Minibinder variants against the type III secretion system (T3SS) SseB-like protein

The target is the T3SS SseB-like protein from Actinomycetes.

Target sequence: MTDHDTFPTTLLPMDQMPPVRSQHDLQRTWSLLLSPLGFASPQLWMLALKDDRIVLPVNITDLPLEPVPSDLELFQSVIARTCPTDGGRHEVALLFARPGAGPRTAGDRAWARALADLSPTRPVHLANDHEVTVVAPDDLGATG

Starting binder sequence: SRYERLNAFELRITVENPEETVELTNAEVFAFLRRAVAQGEDAEVALAALARELYAQHIDSFLLIDMRRRP

Predicted structure:
């Protein structure tokens, strides 16, 4: 009867959001941030984490459908600046979203690969107008 | 320039809770960044610090940095 999972149904203040420990936690967090689905443009979401807790979300819109190296360098710089030099464990989670539906495109896979290089410790997610999905290591190619 | 990479984007910082929304517009964010860079700070560090300062002033809120690539 009582729901065992008390994950929030709406966004809370950042310091009250539940910790993001698992891929499932991350996917549910993305689902809250992106709700309701339906994107006006291709976009990147970055989520800075410290000791599994949300520090800072960044949304970057009007991006091309395939990654551009100079943009990736900037995004890496922005993320690096959110990680203070204290003793905590700092990570970044990344998601690429685009308008439309259907199976992953070559652009989606190119974005996923580029983002995996930027965030080696958390799985990359992809979103479209209908769903949020995780990119498994096998989906990234030769090493998987 | 030191903030030219960020200047490719419009920047906004939003702090929200059920009672209120506080938003710094692109002009307000870049006015802050220009001042910080004039004093020798890295632009991306200044942006992160600005966001954290705003969050500290609105502790019961959710914060978002929004960047939109200029056409």
């Amino acid at each position: 009867m009582t729901d065992h999972d008390t994950f929030p149904t709406t966004l809370l203040p950042m310091d009250q959001m539940p910790p993001v420990r698992s891929q499932h936690d991350l996917q549910r967090t993305w689902s809250l941030l992106l709700s309701p689905l339906g994107f006006a443009s291709p976009q990147l979401w970055m989520l800075a984490l410290k000791d599994d807790r949300i520090v800072l979300p960044v949304n970057i819109t009007d991006l091309p459908l395939e990654p551009v190296p100079s943009d990736l360098e900037l995004f890496q710089s922005v993320i690096a600046r959110t990680c203070p030099t204290d003793g905590g464990r700092h990570e970044v989670a990344l998601l690429f979203a685009r308008p439309g539906a259907g199976p992953r495109t070559a652009g989606d896979r190119a974005w996923a690969r580029a983002l995996a290089d930027l965030s080696p410790t958390r799985p990359v997610h992809l979103a479209n107008d209908h769903e949020v999905t995780v990119v498994a290591p096998d989906d990234l190619g030769a090493t998987g | 320039s030191r903030y030219e990479r960020l200047n490719a984007f419009e920047l906004r910082i939003t702090v929200e809770n059920p009672e209120e929304t506080v938003e710094l517009t692109n002009a307000e964010v870049f006015a802050f960044l220009r001042r910080a860079v004039a004093q020798g700070e890295d632009a991306e560090v200044a942006l992160a610090a600005l966001a954290r300062e705003l969050y500290a002033q609105h502790i019961d809120s959710f914060l978002l940095i929004d960047m939109r690539r200029r056409p």

Every structure here is modeled, and every verdict on binding is a prediction drawn from those models, not a measurement.

The first candidate carries the binder mutations Ile65Val + Arg68Ala, both in strand 3. Ile65 rests against target Leu56 and Val58 and pairs its backbone with target Pro57 and Asn59, while Arg68 contacts target Asp62. In this variant, the binder's predicted hold on the target is much weaker. No reliable pose emerges, and the two mutations cannot be judged separately. The starting binder remains the parent sequence.

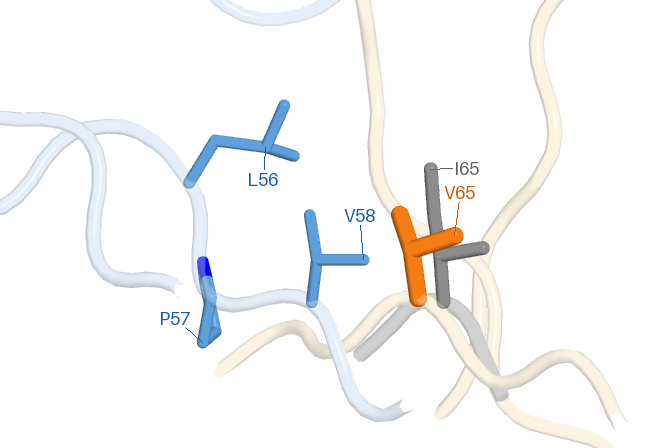
Ile65Val beside target Leu56, Pro57 and Val58, with the old side chain gray, the new one orange and target residues blue. In every panel, a dashed line is a polar contact in that particular model; a bond that most other predictions lack is treated as absent in the text.

Arg2Asn changes a helix 1 residue that has no persistent target contact. Set against the parent sequence, its computed binding is far superior, and it becomes the new parent. Asn2 grazes target Ser77 and Arg81, binder Phe62 gains target Met17, and binder Phe9 loses target Phe75. Removing a positive charge near target Arg81 may help, though the contacts hardly explain so large a gain.

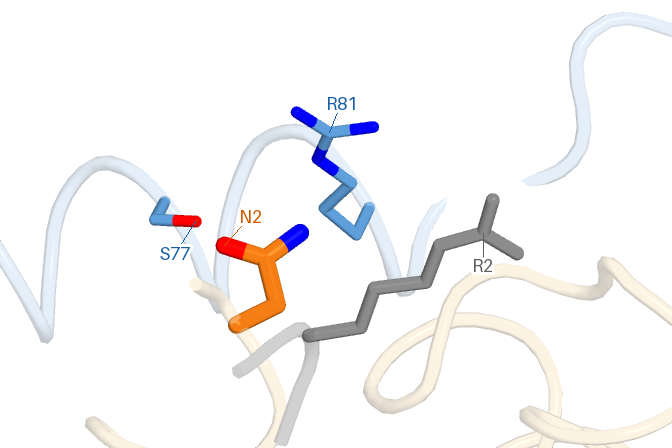
Arg2Asn with target Ser77 and Arg81, the old binder overlaid on the new pose.

Ser61Thr adds a methyl group to a loop residue whose backbone hydrogen-bonds to that of target Met14. The mutation sharply weakens predicted affinity and is dropped. The backbone bond survives, but among other shifts binder Leu63 loses target Met14 and binder Glu44 loses its packing with target Ser77 and Val78. A branched side chain may fit this loop poorly.

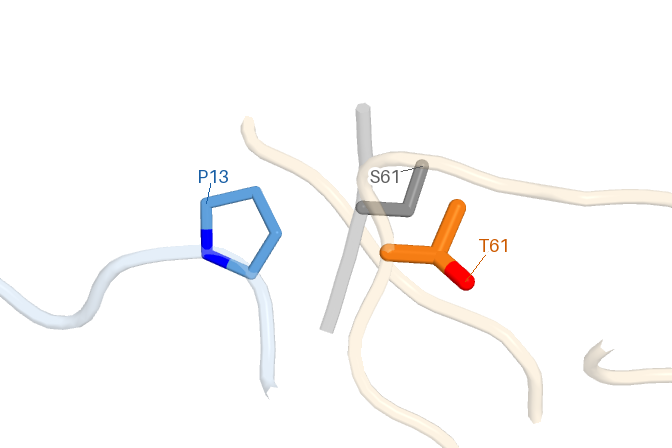
Ser61Thr next to target Pro13.

Arg5Leu replaces a helix 1 arginine that lightly brushes target Glu73, Leu74 and Ser77. Computationally, this binder binds very unfavorably compared with the parent sequence. It cannot be placed on the target with confidence. The partly polar patch may suit a long, hydrogen-bonding side chain better than a hydrophobic one.

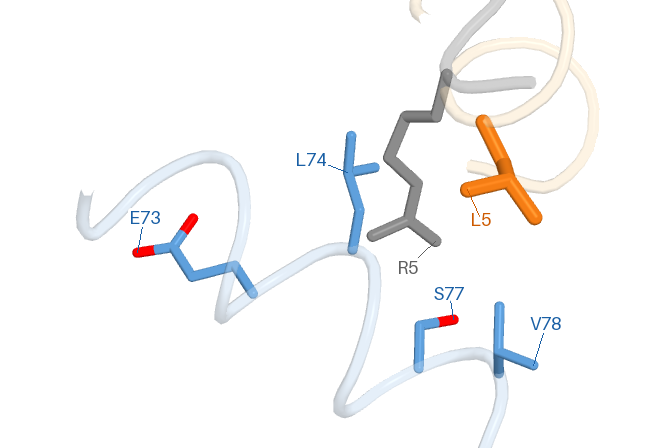
Arg5Leu with target Glu73, Leu74, Ser77 and Val78.

Asp60Ile alters a loop residue in marginal contact with target Pro13. In this variant, the modeled hold on the target is much weaker. Ile60 only skims target Pro13 and Asp15, and the changes elsewhere include loss of the salt bridge from binder Asp42 to target Arg81. The isoleucine probably finds too little surface to bury itself against.

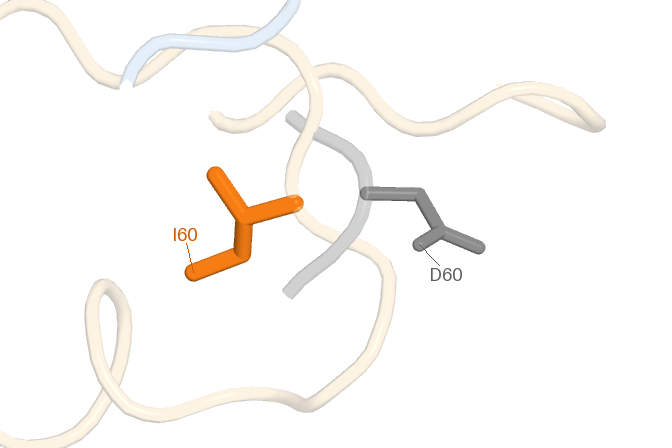
Asp60Ile, the old binder overlaid on the new pose, with no target residue near enough to draw.

Arg5Val + Ile65Leu changes both the arginine near target Glu73, Leu74 and Ser77 and the isoleucine lying on target Leu56 and Val58. Against the parent sequence, predicted binding is far inferior. Val5 meets target Leu74, while Leu65 keeps its backbone pairing and target Val58 but loses target Leu56. That loss may matter, although either mutation could be responsible.

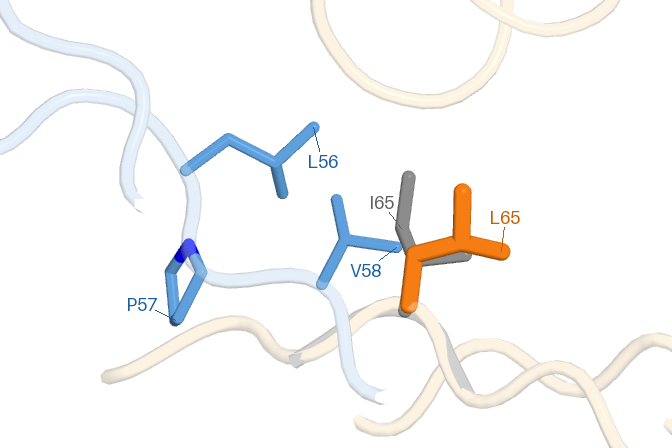
Ile65Leu with target Leu56, Pro57 and Val58.

Glu44Arg reverses a charge in helix 3, where the glutamate lies against target Ser77, Val78 and Arg81 and hydrogen-bonds to the first two. The mutation greatly lowers expected affinity. There is no dependable pose to inspect, but repulsion from target Arg81 is a plausible cause.

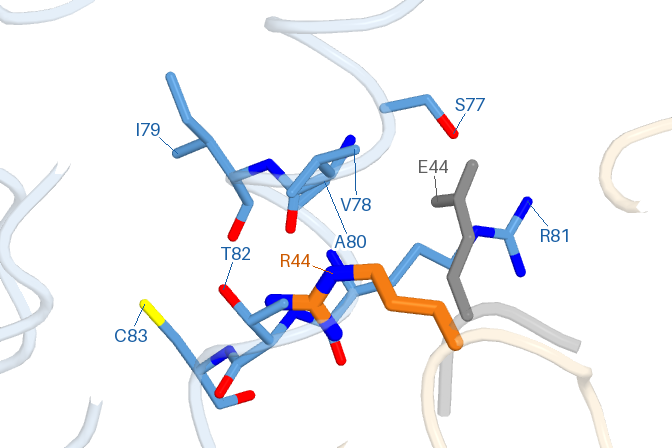
Glu44Arg overlaid on the earlier pose, with the target stretch from Ser77 to Cys83.

Tyr55Val + Phe62Glu replaces two aromatics. Tyr55 in helix 3 touches target Met14 and hydrogen-bonds to target Asp15, and Phe62 in strand 3 sits among target Leu11, Met14, Met17, Leu33 and Pro57. Computationally, this candidate compares very poorly with the parent sequence. Its placement is uncertain. A carboxylate in that hydrophobic pocket is probably costly, though the pair does not isolate it.

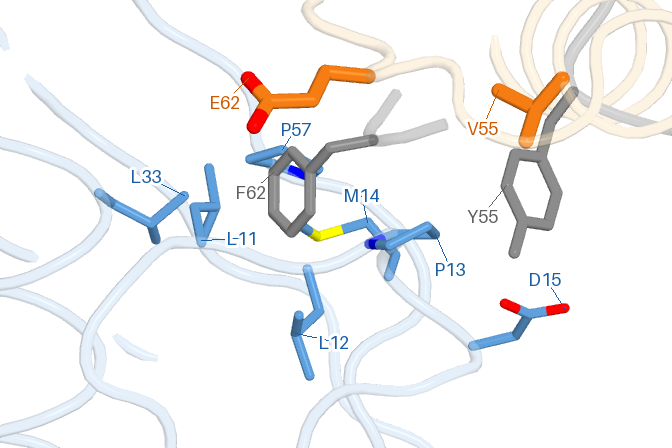
Tyr55Val + Phe62Glu with target residues including Leu11, Met14, Asp15, Leu33 and Pro57.

Ile65Lys puts a charged side chain where isoleucine covers target Leu56 and Val58. In this variant, the predicted hold is far weaker. The model settles on no convincing arrangement, presumably because these nonpolar side chains offer nothing to offset burying a charge.

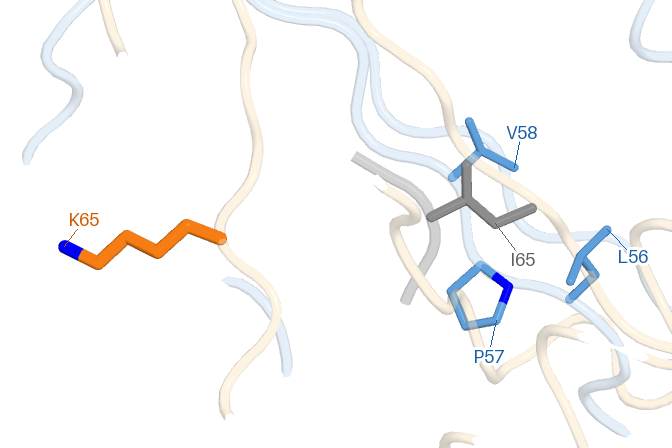
Ile65Lys overlaid on the earlier pose, with target Leu56, Pro57 and Val58.

Ser61Asp revisits the loop serine that pairs with the backbone of target Met14. Beside the parent sequence, its computed binding is markedly inferior. Asp61 loses that bond and only grazes target Pro13 and Met14, while binder Asp60 comes close to target Asp15. Crowded negative charges may unsettle the loop.

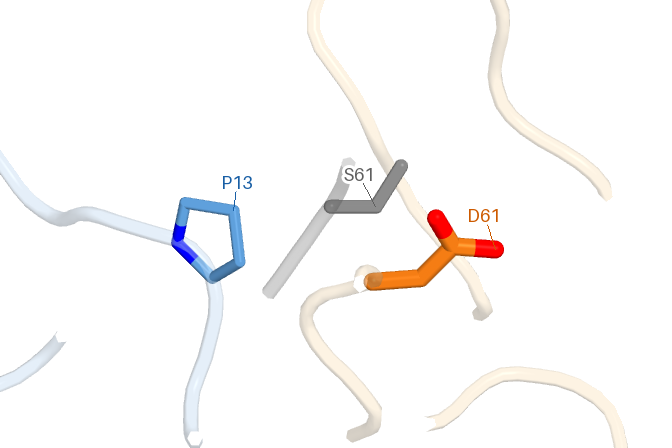
Ser61Asp next to target Pro13.

Ala51Asp changes a helix 3 alanine in slight contact with target Leu56. The mutation strongly reduces predicted affinity. Asp51 forms a salt bridge with target Arg81, but the binder sits in a different pose. The new ion pair apparently does not make up for leaving the original arrangement.

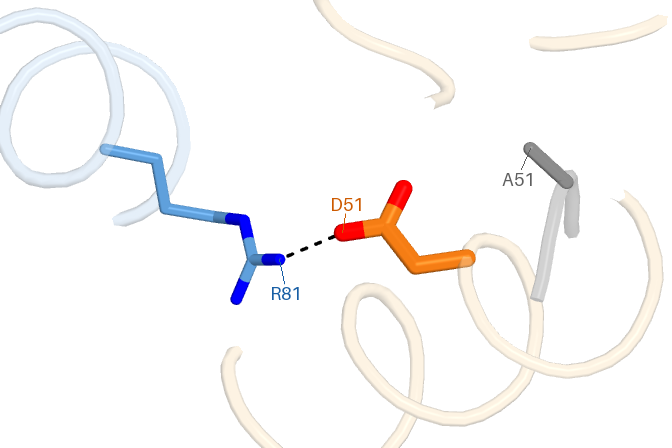
Ala51Asp with target Arg81, the old binder overlaid on the new pose.

Arg52Phe + Ser61Ile replaces a helix 3 arginine that hydrogen-bonds to the backbone of target Thr82, along with the serine paired with target Met14. In the calculation, this binder binds much less favorably than the parent sequence. No trustworthy pose results. Isoleucine may crowd the loop, in line with the other mutations at 61, but losing the arginine's bond could also contribute.

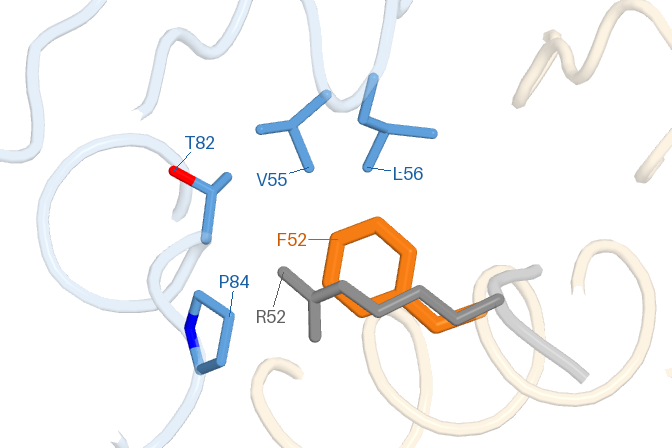
Arg52Phe with target Val55, Leu56, Thr82 and Pro84.

Ile65Val, now alone, trims one carbon from the side chain on target Leu56 and Val58. In this variant, the computed hold is much weaker. Val65 keeps the same partners and backbone bonds, but binder Ala48 loses target Thr82 and binder Leu63 loses target Leu56. Isoleucine's full bulk seems to support the packing around it.

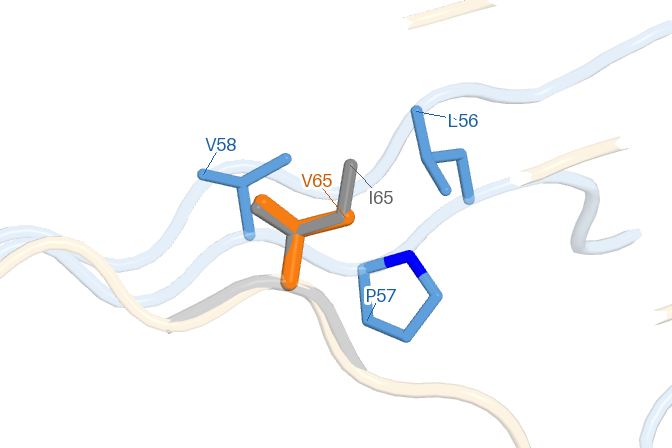
Ile65Val with target Leu56, Pro57 and Val58.

Ile59Pro changes a loop residue at the edge of target Pro13 and Asp15. Set against the parent sequence, its predicted binding is superior, and Pro59 joins Asn2 in the parent. The proline makes the same faint contacts, while binder Arg69 gains target Leu63 and Pro64. Its ring may stiffen the loop leading into strand 3, an indirect effect that the local contacts cannot confirm.

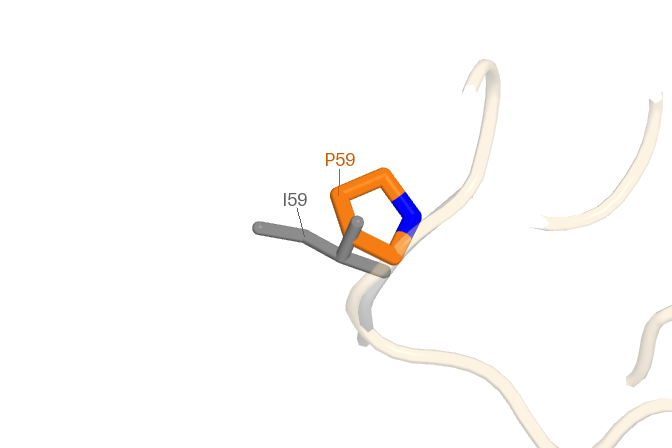
Ile59Pro, with no target residue near enough to draw.

Ile65Phe brings an aromatic ring to the position over target Leu56 and Val58. The mutation severely weakens modeled affinity. Phe65 retains the backbone pairing and target Val58 but loses target Leu56, and binder Leu64 loses target Val58. Since smaller and larger side chains both fare badly, the site appears to select for shape as well as hydrophobicity.

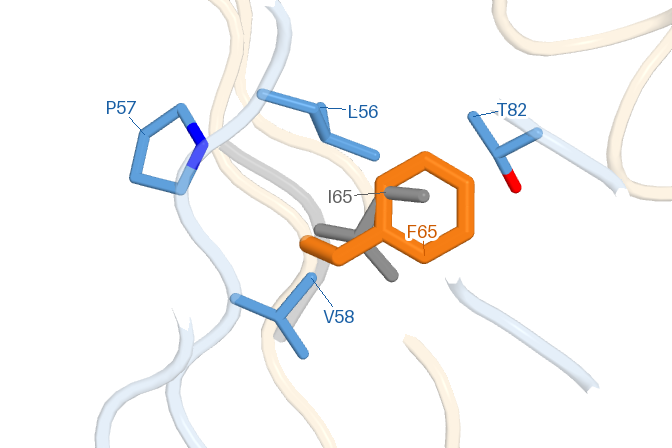
Ile65Phe with target Leu56, Pro57, Val58 and Thr82.

Glu16Ser + Val45Thr changes a strand 1 residue with no lasting target contact and a helix 3 valine that leans on target Arg81. Computationally, this binder binds comparably to the parent sequence, which is kept. Ser16 still has no steady partner, and Thr45 only brushes target Arg81, suggesting that close packing at 45 is not essential.

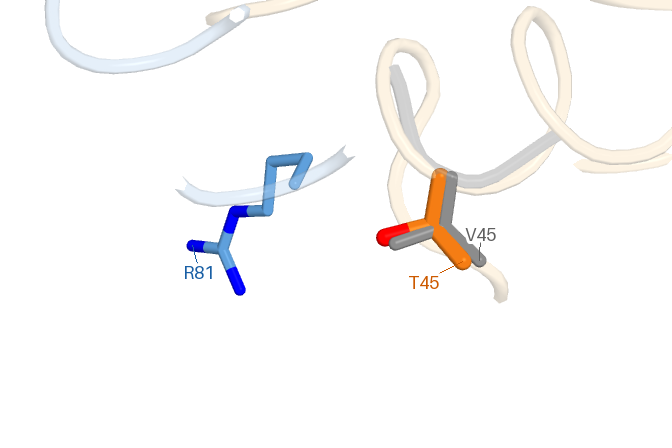
Val45Thr next to target Arg81.

Glu44Ile + Ala48Ile alters successive turns of helix 3. Glu44 hydrogen-bonds to target Ser77 and lies against it and target Val78 and Arg81, while Ala48 touches target Thr82. In this variant, the predicted hold is stronger, and both mutations enter the parent sequence. Ile44 keeps the packing without the hydrogen bond, and Ile48 spans target Leu56, Arg81 and Thr82. Binder Arg5 now rests on target Leu74 and hydrogen-bonds to target Ser77 and the Glu73 backbone, while binder Leu63 loses target Leu56. Fuller nonpolar packing is the likely benefit, though neither mutation can be credited alone.

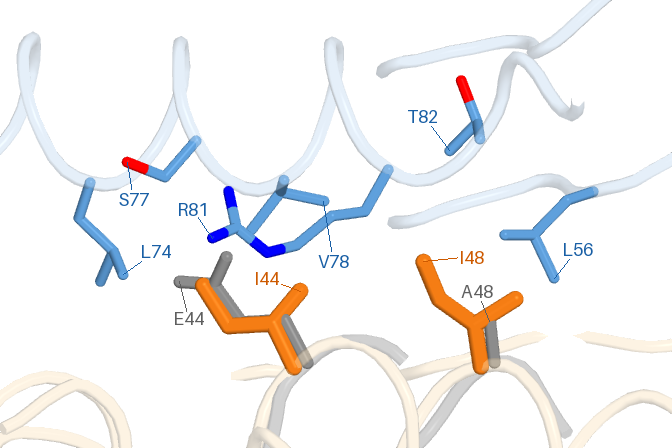
Glu44Ile + Ala48Ile with target Leu56, Leu74, Ser77, Val78, Arg81 and Thr82.

Met67Gln changes a strand 3 residue that covers target Val58 and Ile60 and pairs its backbone with target Asn59 and Thr61. Against the parent sequence, its computed binding is far inferior. The pose shifts, and Gln67 touches target Leu63 and hydrogen-bonds to target Asp71, keeping only Thr61 of its former target partners. The polar amide probably cannot replace methionine as a hydrophobic anchor.

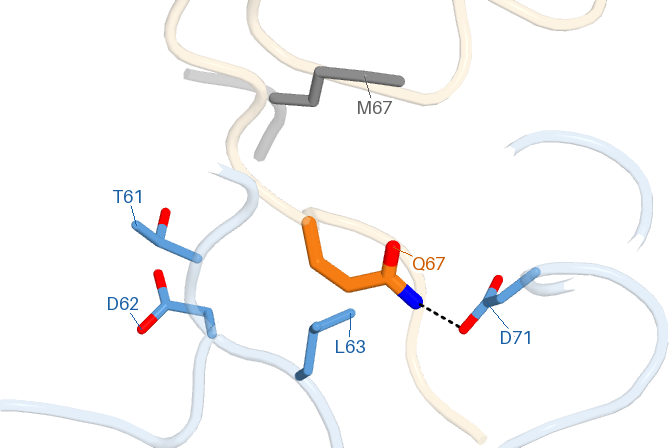
Met67Gln with target Thr61, Asp62, Leu63 and Asp71, the old binder overlaid on the new pose.

Tyr55Val + Asp66Asn replaces the tyrosine that touches target Met14 and bonds to the backbone of target Asp15, plus a strand 3 aspartate that skims target Asn59 and Thr61. The pair leaves predicted affinity about as it is and is not carried forward. Val55 keeps target Met14 but loses the hydrogen bond, and Asn66 gains one to target Asn59. The mutations may each be neutral or may offset each other. Either way, the result points toward Phe62Glu as the main problem in the earlier pairing with Tyr55Val.

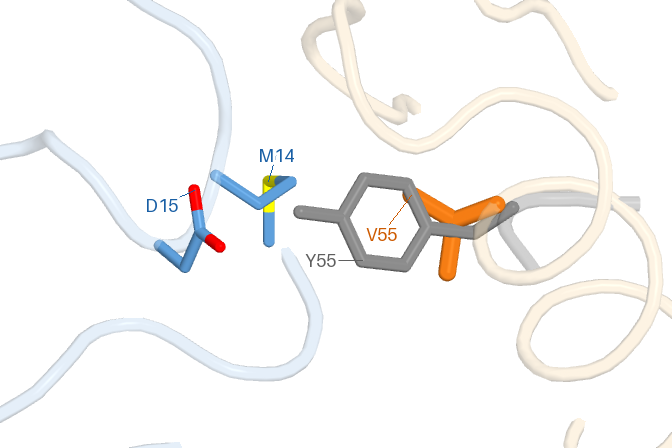
Tyr55Val with target Met14 and Asp15.

The best candidate in the series carries Arg2Asn + Glu44Ile + Ala48Ile + Ile59Pro. Its predicted binding is far better than that of the starting binder, and its interface is modeled with confidence.

Final binder sequence: SNYERLNAFELRITVENPEETVELTNAEVFAFLRRAVAQGEDAIVALIALARELYAQHPDSFLLIDMRRRP

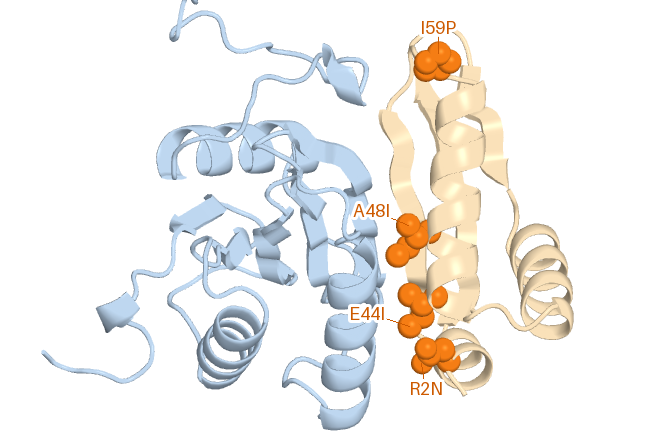
The whole final complex, with the target pale blue, the binder pale orange and side chains that differ from the start as orange spheres.

The predictions favor a binder whose strand 3 pairs its backbone with target Pro57, Asn59 and Thr61 and covers the nearby surface with hydrophobic side chains. Binder Phe62 fills the pocket of target Leu11, Met14, Leu33 and Pro57, binder Leu64 meets target Trp45, and binder Met67 lies on target Val58 and Ile60. At binder position 65, isoleucine is preferred to every alternative tried, even valine. Salt bridges from binder Arg69 to target Asp71 and from binder Asp42 to target Arg81 flank this core.

Along the target helix from Glu73 to Thr82, the favored binder has isoleucines at 44 and 48 together, keeps Arg5 and Phe9, and carries asparagine instead of arginine at 2. In the binder loop before strand 3, the models prefer Pro59, Asp60 and a small Ser61 whose backbone bonds to target Met14. Binder positions 16, 45, 55 and 66 tolerate the paired changes tried.

The predictions disfavor charged or polar residues at the hydrophobic anchors of strand 3, a positive charge at 44 facing target Arg81, aspartate at 51, isoleucine at 60 and larger side chains at 61. In this series, they also do not reward a new salt bridge or hydrogen bond that comes with a displaced binder.